The target is small nuclear ribonucleoprotein E, and the chain used may be only one domain of it.

Target sequence: MLQSVLLLCFSLSAVLQNLIFRYLQNRSRIQVWLYEQVNMRIEGCIIGFDEYMNLVLDDAEEIHSKTKSRKQLGRIMLKGDNITLLQSVSN

Starting nanobody, numbered sequentially along the chain: QVQLVESGGGLVQAGGSLRLSCAASGFTSSNYTTHWYRQAPGKEREWVAAIFARSGNSHYADSVKGRFTISRDNAKNTVYLQMNSLKPEDTAVYYCNVLDIKSGSGFGHYWGQGTQVTVSS

Modelled complex:
Amino acid sequence: MLQSVLLLCFSLSAVLQNLIFRYLQNRSRIQVWLYEQVNMRIEGCIIGFDEYMNLVLDDAEEIHSKTKSRKQLGRIMLKGDNITLLQSVSN
Amino acid sequence: QVQLVESGGGLVQAGGSLRLSCAASGFTSSNYTTHWYRQAPGKEREWVAAIFARSGNSHYADSVKGRFTISRDNAKNTVYLQMNSLKPEDTAVYYCNVLDIKSGSGFGHYWGQGTQVTVSS
């Protein structure tokens, strides 16, 4: 099942809140695209978020787009105003 | 220093009800999210419900939707989980969890010690 979410950085609606909580419930690993970052993505498991889409990710990795190299980041927080897209990694 | 104390667990027959409490102290921010998680023996921790501090919006795992209600008393700085129509599969240690997103780039992620809920058939 492909799960993809295109998000613009503003207040979370109830629909978007429910989708993010489904990622949390299912312990889904997600990819996160950041504003003005075309060369890398962040991947990790959501372990918490607030209503402004600030996310705490566990087992996070930085993925370089060209080389496909991965850098382990551990547990990080991403500011919601930097996020442009969330996408489930599940196949 | 942030502290979370769960209470209200116990032994109850299937179909019964319990109300759990998560009393919080030491927070400096009003923008935090409270979660309930549970963990049954030999299983991974499972998310149950959440409530946002500012909006009061609540969300539930599919397995508890319609049976559990999360609520908040701002005067007491306490979050409640009202559990109705309890089933044996609800048996677990229930943990309160707070995500506190601070101004700037910092965050706090805090856990309580847990309260046991046992539902007999």

All structures here are modelled, and each effect is inferred by comparing how favorably a structure prediction model judges the interfaces; nothing is measured.

## Phe52Gly + Ser55Met

Following Phe52Gly + Ser55Met, both in CDR2, the target is predicted to be bound much worse than by the current lead, here the starting nanobody. In that lead, Phe52 packs against the target's Gln17, Phe21, Phe49, Asp50 and Glu51, while Ser55 hydrogen-bonds to the target's Glu51. The model places neither new residue with confidence, so their contacts cannot be read. A likely reason is that glycine has no side chain with which to replace the aromatic ring. The lead is unchanged.

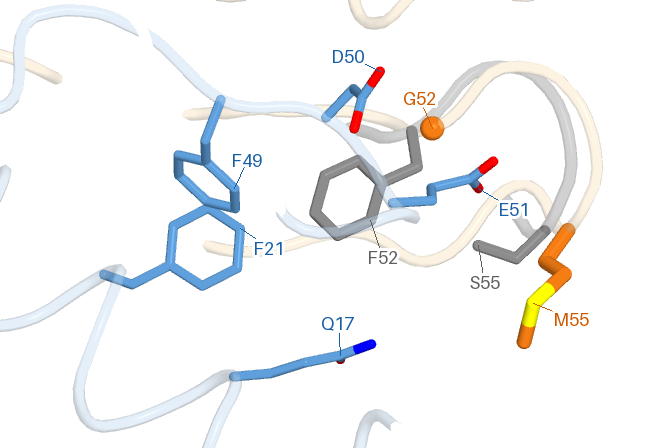
Close-up of Phe52Gly + Ser55Met, with the old side chains in gray, the new ones in orange and target residues Gln17, Phe21, Phe49, Asp50 and Glu51 in blue. Each close-up shows one of several predicted models, with close polar atoms joined by dashes; the text goes by what most predictions agree on, which may be fewer bonds.

## Asp100Glu + His109Tyr

Predicted binding after Asp100Glu + His109Tyr, both in CDR3, is stronger. Residue 100 has no steady contact with the target before or after the change. At position 109, histidine packs against the target's Ile47; tyrosine keeps that contact and adds the target's Arg75. The larger aromatic ring probably suits this mixed apolar and cationic spot. The gain comes despite lost contacts from the binder's Ala61 and Asp62 to the target's Gln25. The two mutations are not separated, and both are carried forward in the new current lead.

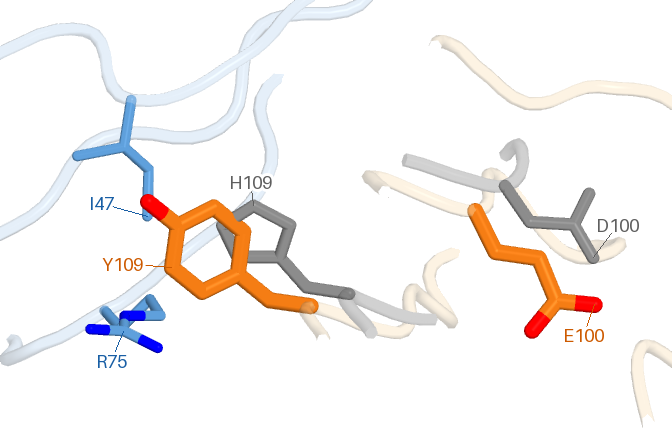
Close-up of His109Tyr and Asp100Glu, with target residues Ile47 and Arg75.

## Phe52Leu + Ser105Asp

The Phe52Leu + Ser105Asp variant, changed in CDR2 and CDR3, shows reduced predicted binding to the target. Leu52 still packs against the target's Phe21 and Glu51 and reaches Gln17, but it loses Phe49 and Asp50. Asp105 makes only slight contact with the target's Met77 and Lys79, where Ser105 grazes Met77 alone. Elsewhere, the backbones of Arg54 and Ser55 gain hydrogen bonds to the target's Glu51, while Thr33 loses its bond to the backbone of the target's Phe49. Leucine's lack of an aromatic ring may account for part of the loss. The current lead stays.

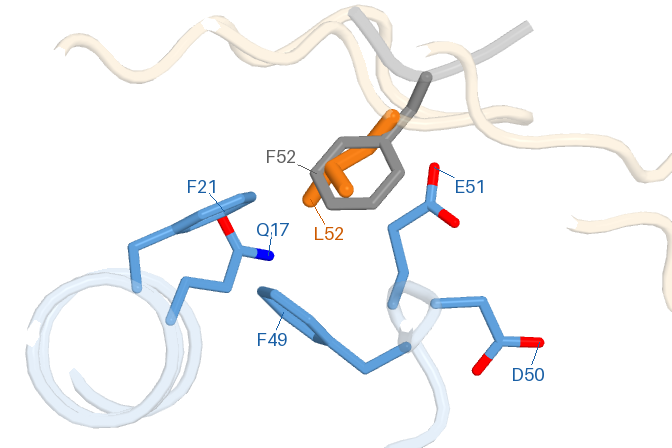
Close-up of Phe52Leu, with target residues Gln17, Phe21, Phe49, Asp50 and Glu51.

## Ser55Glu + Ile101Leu

With Ser55Glu in CDR2 and Ile101Leu in CDR3, the binder is predicted to fall far short of the current lead. Ser55's hydrogen bond to the target's Glu51 gives way to a slight contact, and Leu101 keeps the target's Asp50 but loses Met77. Hydrogen bonds from Asn31 and Thr33 to the target also disappear, as does Phe107's packing on the target's Ile76; Tyr109 gains a bond to the backbone of the target's Ile47. Repulsion between two acidic side chains, Glu55 and the target's Glu51, is a plausible contributor. Neither mutation is kept.

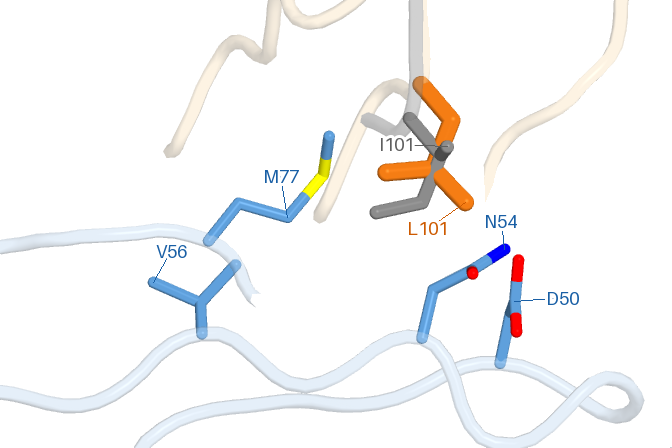
Close-up of Ile101Leu, with target residues Asp50, Asn54, Val56 and Met77.

## Leu99Tyr + Phe107Leu

Following Leu99Tyr + Phe107Leu, both in CDR3, the target is predicted to be bound much worse than by the current lead. In the lead, Leu99 packs against the target's Gly48, Phe49 and Val56, and Phe107 covers Val56, Arg75, Ile76 and Met77. Neither replacement is placed confidently. The variant puts a larger, more polar side chain at 99 and a smaller, non-aromatic one at 107, and this mostly apolar surface may accommodate one or both poorly. The lead stands.

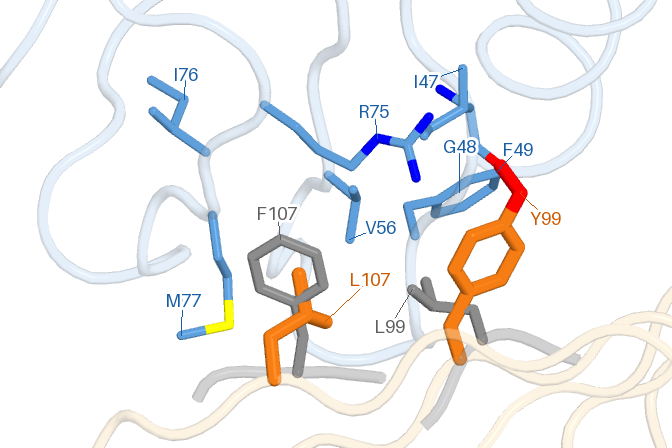
Close-up of Leu99Tyr and Phe107Leu, with target residues Ile47, Gly48, Phe49, Val56, Arg75, Ile76 and Met77.

## Asn57Gly + Phe107Trp

Predicted binding after Asn57Gly in CDR2 and Phe107Trp in CDR3 is weaker. Trp107 retains all of Phe107's packing partners: the target's Val56, Arg75, Ile76 and Met77. Gly57 gives up only a slight contact with the target's Glu51. Tyr37 gains a hydrogen bond to the backbone of the target's Ile47, and the backbones of Arg54 and Ser55 gain bonds to Glu51, whereas the backbone of Arg45 loses its bond to the target's Arg27. These contacts do not explain the decline. The current lead is retained.

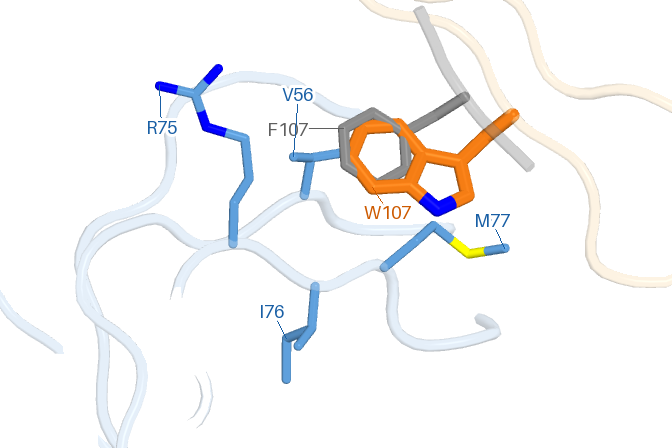
Close-up of Phe107Trp, with target residues Val56, Arg75, Ile76 and Met77.

## Asn31Arg + Ser55His

The Asn31Arg + Ser55His variant, altered in CDR1 and CDR2, shows reduced predicted binding to the target. Arg31 replaces Asn31's hydrogen bond to the target's Asp50 with a salt bridge and packs against the target's Tyr52, but it also sits near the like-charged Lys79 of the target. His55 loses the serine's hydrogen bond to the target's Glu51 and finds no steady contact. That loss, together with the repulsion near Lys79, may outweigh the new salt bridge. Neither mutation is adopted.

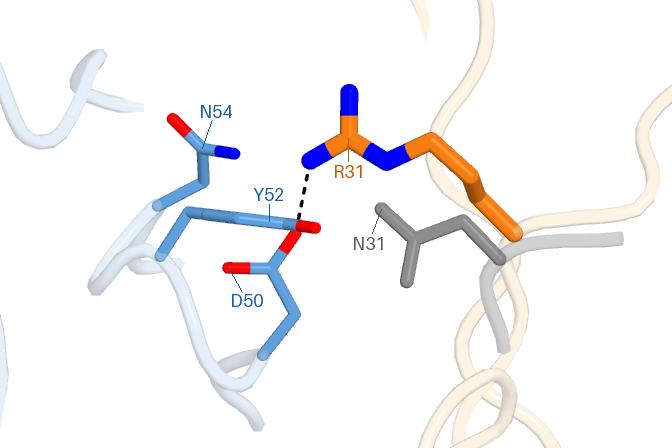
Close-up of Asn31Arg, with target residues Asp50, Tyr52 and Asn54.

## Phe52Ser + Gly106Ile

With Phe52Ser in CDR2 and Gly106Ile in CDR3, the binder is predicted to perform far worse than the current lead. Phe52 packs against the target's Phe21, Phe49, Asp50 and Glu51 in the lead, while Gly106 only brushes Met77. The model is unsure where either new side chain sits. Serine is small and polar, so it probably cannot replace the ring's apolar surface; the bulk added at 106 may also matter. The lead is unchanged.

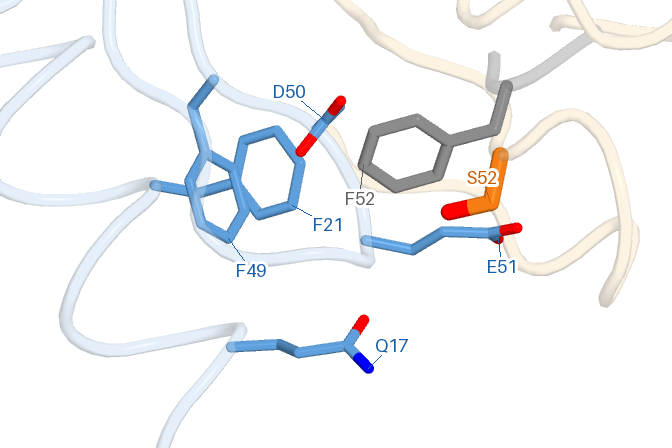
Close-up of Phe52Ser, with target residues Gln17, Phe21, Phe49, Asp50 and Glu51.

## His35Trp + Asn57Tyr

Following His35Trp in CDR1 and Asn57Tyr in CDR2, the target is predicted to be bound about as well as by the current lead. His35 makes slight contact with the target's Phe21 and Leu24; Trp35 packs firmly against both and adds Gly48 and Phe49. Tyr57 loses Asn57's slight contact with the target's Glu51. The backbones of Arg54 and Ser55 gain hydrogen bonds to Glu51, but Thr33 loses its bond to the backbone of the target's Phe49. The added aromatic packing may be offset by that loss. With no clear gain, the variant is not carried forward.

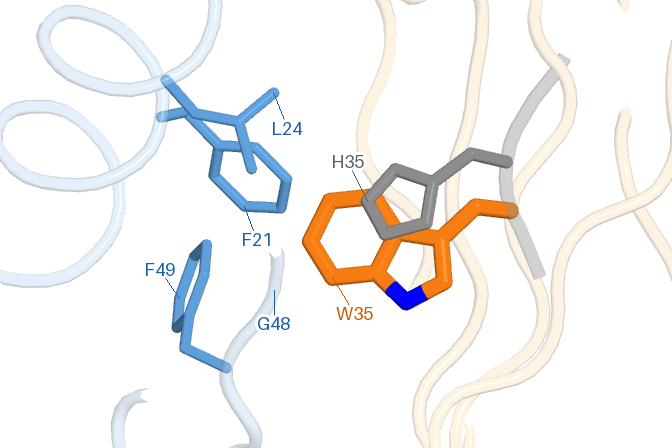
Close-up of His35Trp, with target residues Phe21, Leu24, Gly48 and Phe49.

## Leu99Phe + Gly106Ala

Predicted binding after Leu99Phe + Gly106Ala, both in CDR3, is weaker. Phe99 packs against the same target residues as Leu99, namely Gly48, Phe49 and Val56, and Ala106 touches the target's Met77 as lightly as glycine does. The backbone of Asp62 even gains a hydrogen bond to the target's Gln25. The contacts therefore leave the decline unexplained. The current lead remains in place.

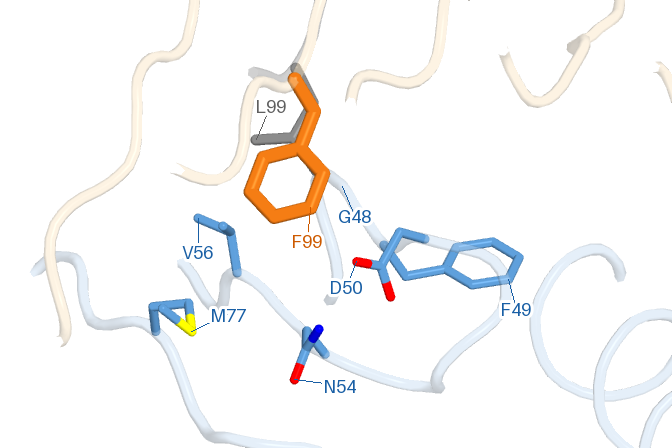
Close-up of Leu99Phe, with target residues Gly48, Phe49, Asp50, Asn54, Val56 and Met77.

## Ser105Asp + Tyr109His

The Ser105Asp + Tyr109His variant, with both mutations in CDR3, shows reduced predicted binding to the target. His109, the starting residue, still packs against the target's Ile47 but loses Arg75. Asp105 lightly touches the target's Met77 and Lys79. There are gains elsewhere: Asn31 packs on the target's Asp50, the backbone of Ser55 bonds to Glu51, and Asn57 bonds to Gln17. Losing the larger ring's contact with Arg75 may outweigh them. Tyr109 stays in the current lead.

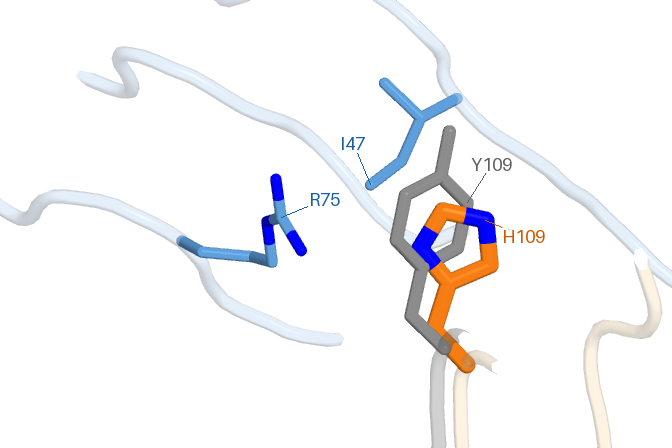
Close-up of Tyr109His, with target residues Ile47 and Arg75.

## Phe52Arg + Arg54Tyr

With Phe52Arg + Arg54Tyr in CDR2, the binder is predicted to do much worse than the current lead. Phe52 supplies broad packing on the target's Phe21, Phe49, Asp50 and Glu51, whereas Arg54 makes only slight contact with Glu51 and Tyr52. Neither new side chain has a trustworthy position. Although arginine could in principle attract the nearby acidic residues, its charge is probably a poor substitute for an aromatic ring against Phe21 and Phe49. The lead holds.

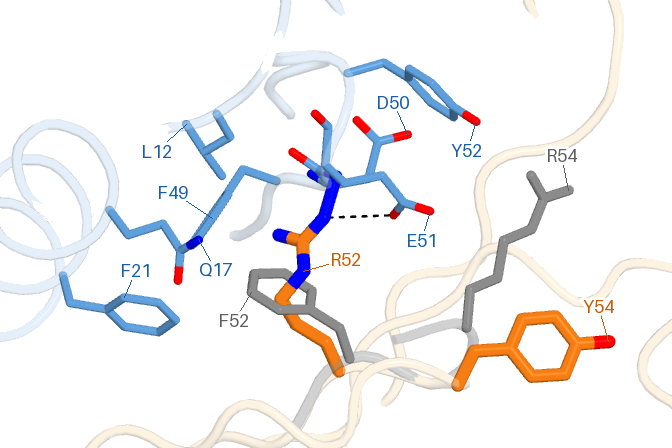
Close-up of Phe52Arg and Arg54Tyr, with target residues Leu12, Gln17, Phe21, Phe49, Asp50, Glu51 and Tyr52.

## Phe52His + Arg54Asn

Following Phe52His + Arg54Asn, again in CDR2, the target is predicted to be bound much worse than by the current lead. The contacts at risk are the same: Phe52's packing on the target's Phe21, Phe49, Asp50 and Glu51, and Arg54's light touch on Glu51 and Tyr52. The model again gives no reliable placement for the replacements. Histidine is aromatic, but its smaller, more polar ring may not satisfy this site. Both mutations are dropped.

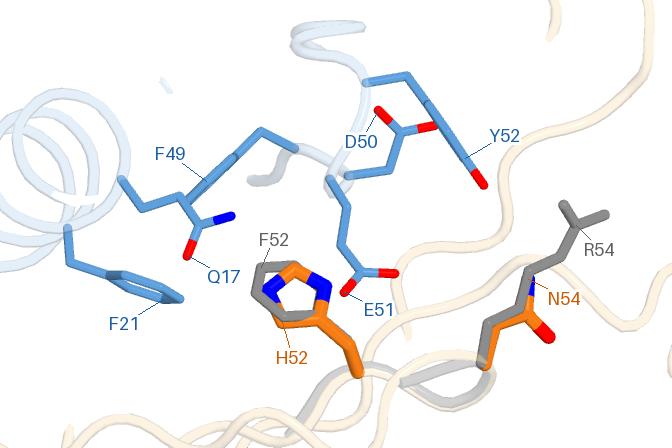
Close-up of Phe52His and Arg54Asn, with the variant laid onto the earlier design's pose and target residues Gln17, Phe21, Phe49, Asp50, Glu51 and Tyr52.

## Asn31Ser + Ile101Val

Predicted binding after Asn31Ser in CDR1 and Ile101Val in CDR3 is weaker. Ser31 replaces a hydrogen bond to the target's Asp50 with slight contacts to Asp50 and Tyr52. Val101 keeps the target's Met77 and gains Asn54, but loses Asp50. New hydrogen bonds run from the backbones of Arg54 and Ser55 to the target's Glu51, and from Tyr109 to the backbone of Ile47. The shorter side chains at 31 and 101 may simply reach Asp50 less well. The current lead is kept.

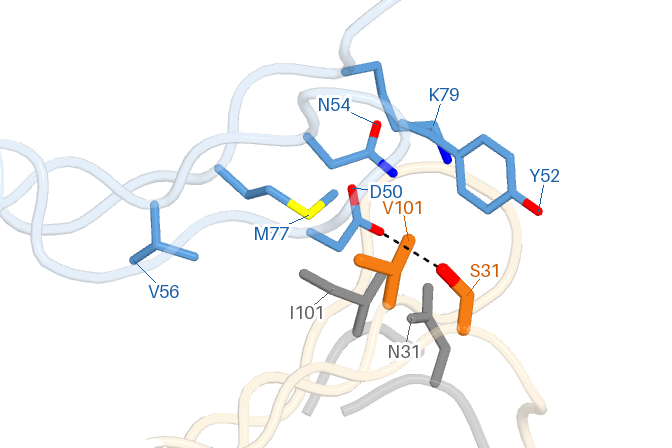
Close-up of Ile101Val and Asn31Ser, with target residues Asp50, Tyr52, Asn54, Val56, Met77 and Lys79.

## Thr33Ile + Gly106Pro

The Thr33Ile + Gly106Pro variant, changed in CDR1 and CDR3, shows greatly reduced predicted binding to the target. Thr33 hydrogen-bonds to the backbone of the target's Phe49 in the lead, and Gly106 lightly touches Met77. Neither replacement is positioned with confidence. Isoleucine's side chain cannot form a hydrogen bond, which offers one likely reason; proline's rigidity may be another. The lead is unaltered.

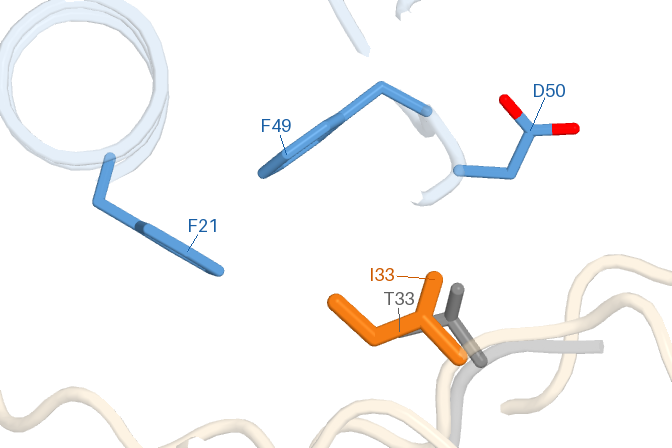
Close-up of Thr33Ile, with target residues Phe21, Phe49 and Asp50.

## Tyr32Thr + Ser105Thr

With Tyr32Thr in CDR1 and Ser105Thr in CDR3, the binder is predicted to outperform the current lead. Residue 32 has no steady contact with the target in either form. Ser105 only grazes the target's Met77, whereas Thr105 packs against Lys79. Threonine's extra methyl group may provide useful contact with the lysine's hydrocarbon chain, though the pair does not show which mutation matters. Both are carried forward.

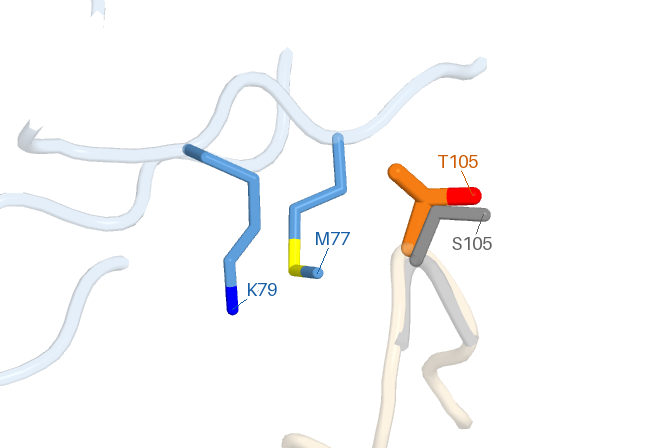
Close-up of Ser105Thr, with target residues Met77 and Lys79.

## What this target wants from a binder

The best design overall combines Tyr32Thr, Asp100Glu, Ser105Thr and His109Tyr, and it is predicted to bind far better than the starting nanobody.

Final sequence: QVQLVESGGGLVQAGGSLRLSCAASGFTSSNTTTHWYRQAPGKEREWVAAIFARSGNSHYADSVKGRFTISRDNAKNTVYLQMNSLKPEDTAVYYCNVLEIKSGTGFGYYWGQGTQVTVSS

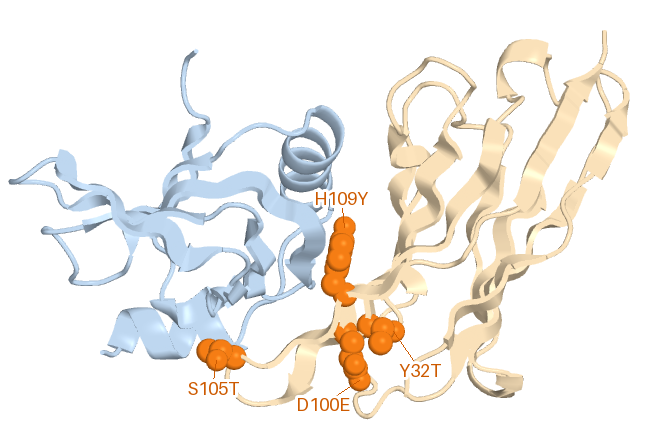
The whole final complex, with the target in pale blue, the binder in pale orange and the side chains that differ from the start as orange spheres.

The predictions favor a large aromatic side chain at binder position 52, set against the target's Phe21 and Phe49. Glycine, leucine, serine, arginine and histidine all accompany losses there, although always beside a second mutation. Phe107 likewise belongs to the better designs, covering the target's Val56, Arg75, Ile76 and Met77; leucine and tryptophan both appear in weaker variants.

Leu99 and Ile101 are best left as they are: even close apolar relatives accompany declines, which suggests that shape matters as well as greasiness. Tyr109 is favored over histidine in two comparisons with different partner mutations, probably because it reaches the target's Arg75.

The polar rim calls for modest hydrogen-bonding side chains: Asn31 toward the target's Asp50, Thr33 toward the backbone of Phe49, and Ser55 toward Glu51. An acidic residue at 55 looks especially unwise beside Glu51, and extra positive charge at 31 comes close to Lys79.

Some lessons remain tentative. Threonine at 105 accompanies a gain, while aspartate there appears twice in weaker variants despite lying near Lys79. Glycine at 106 seems safest, since alanine, isoleucine and proline all accompany losses, but their partner mutations could be responsible. Tryptophan at 35 appears tolerated rather than helpful.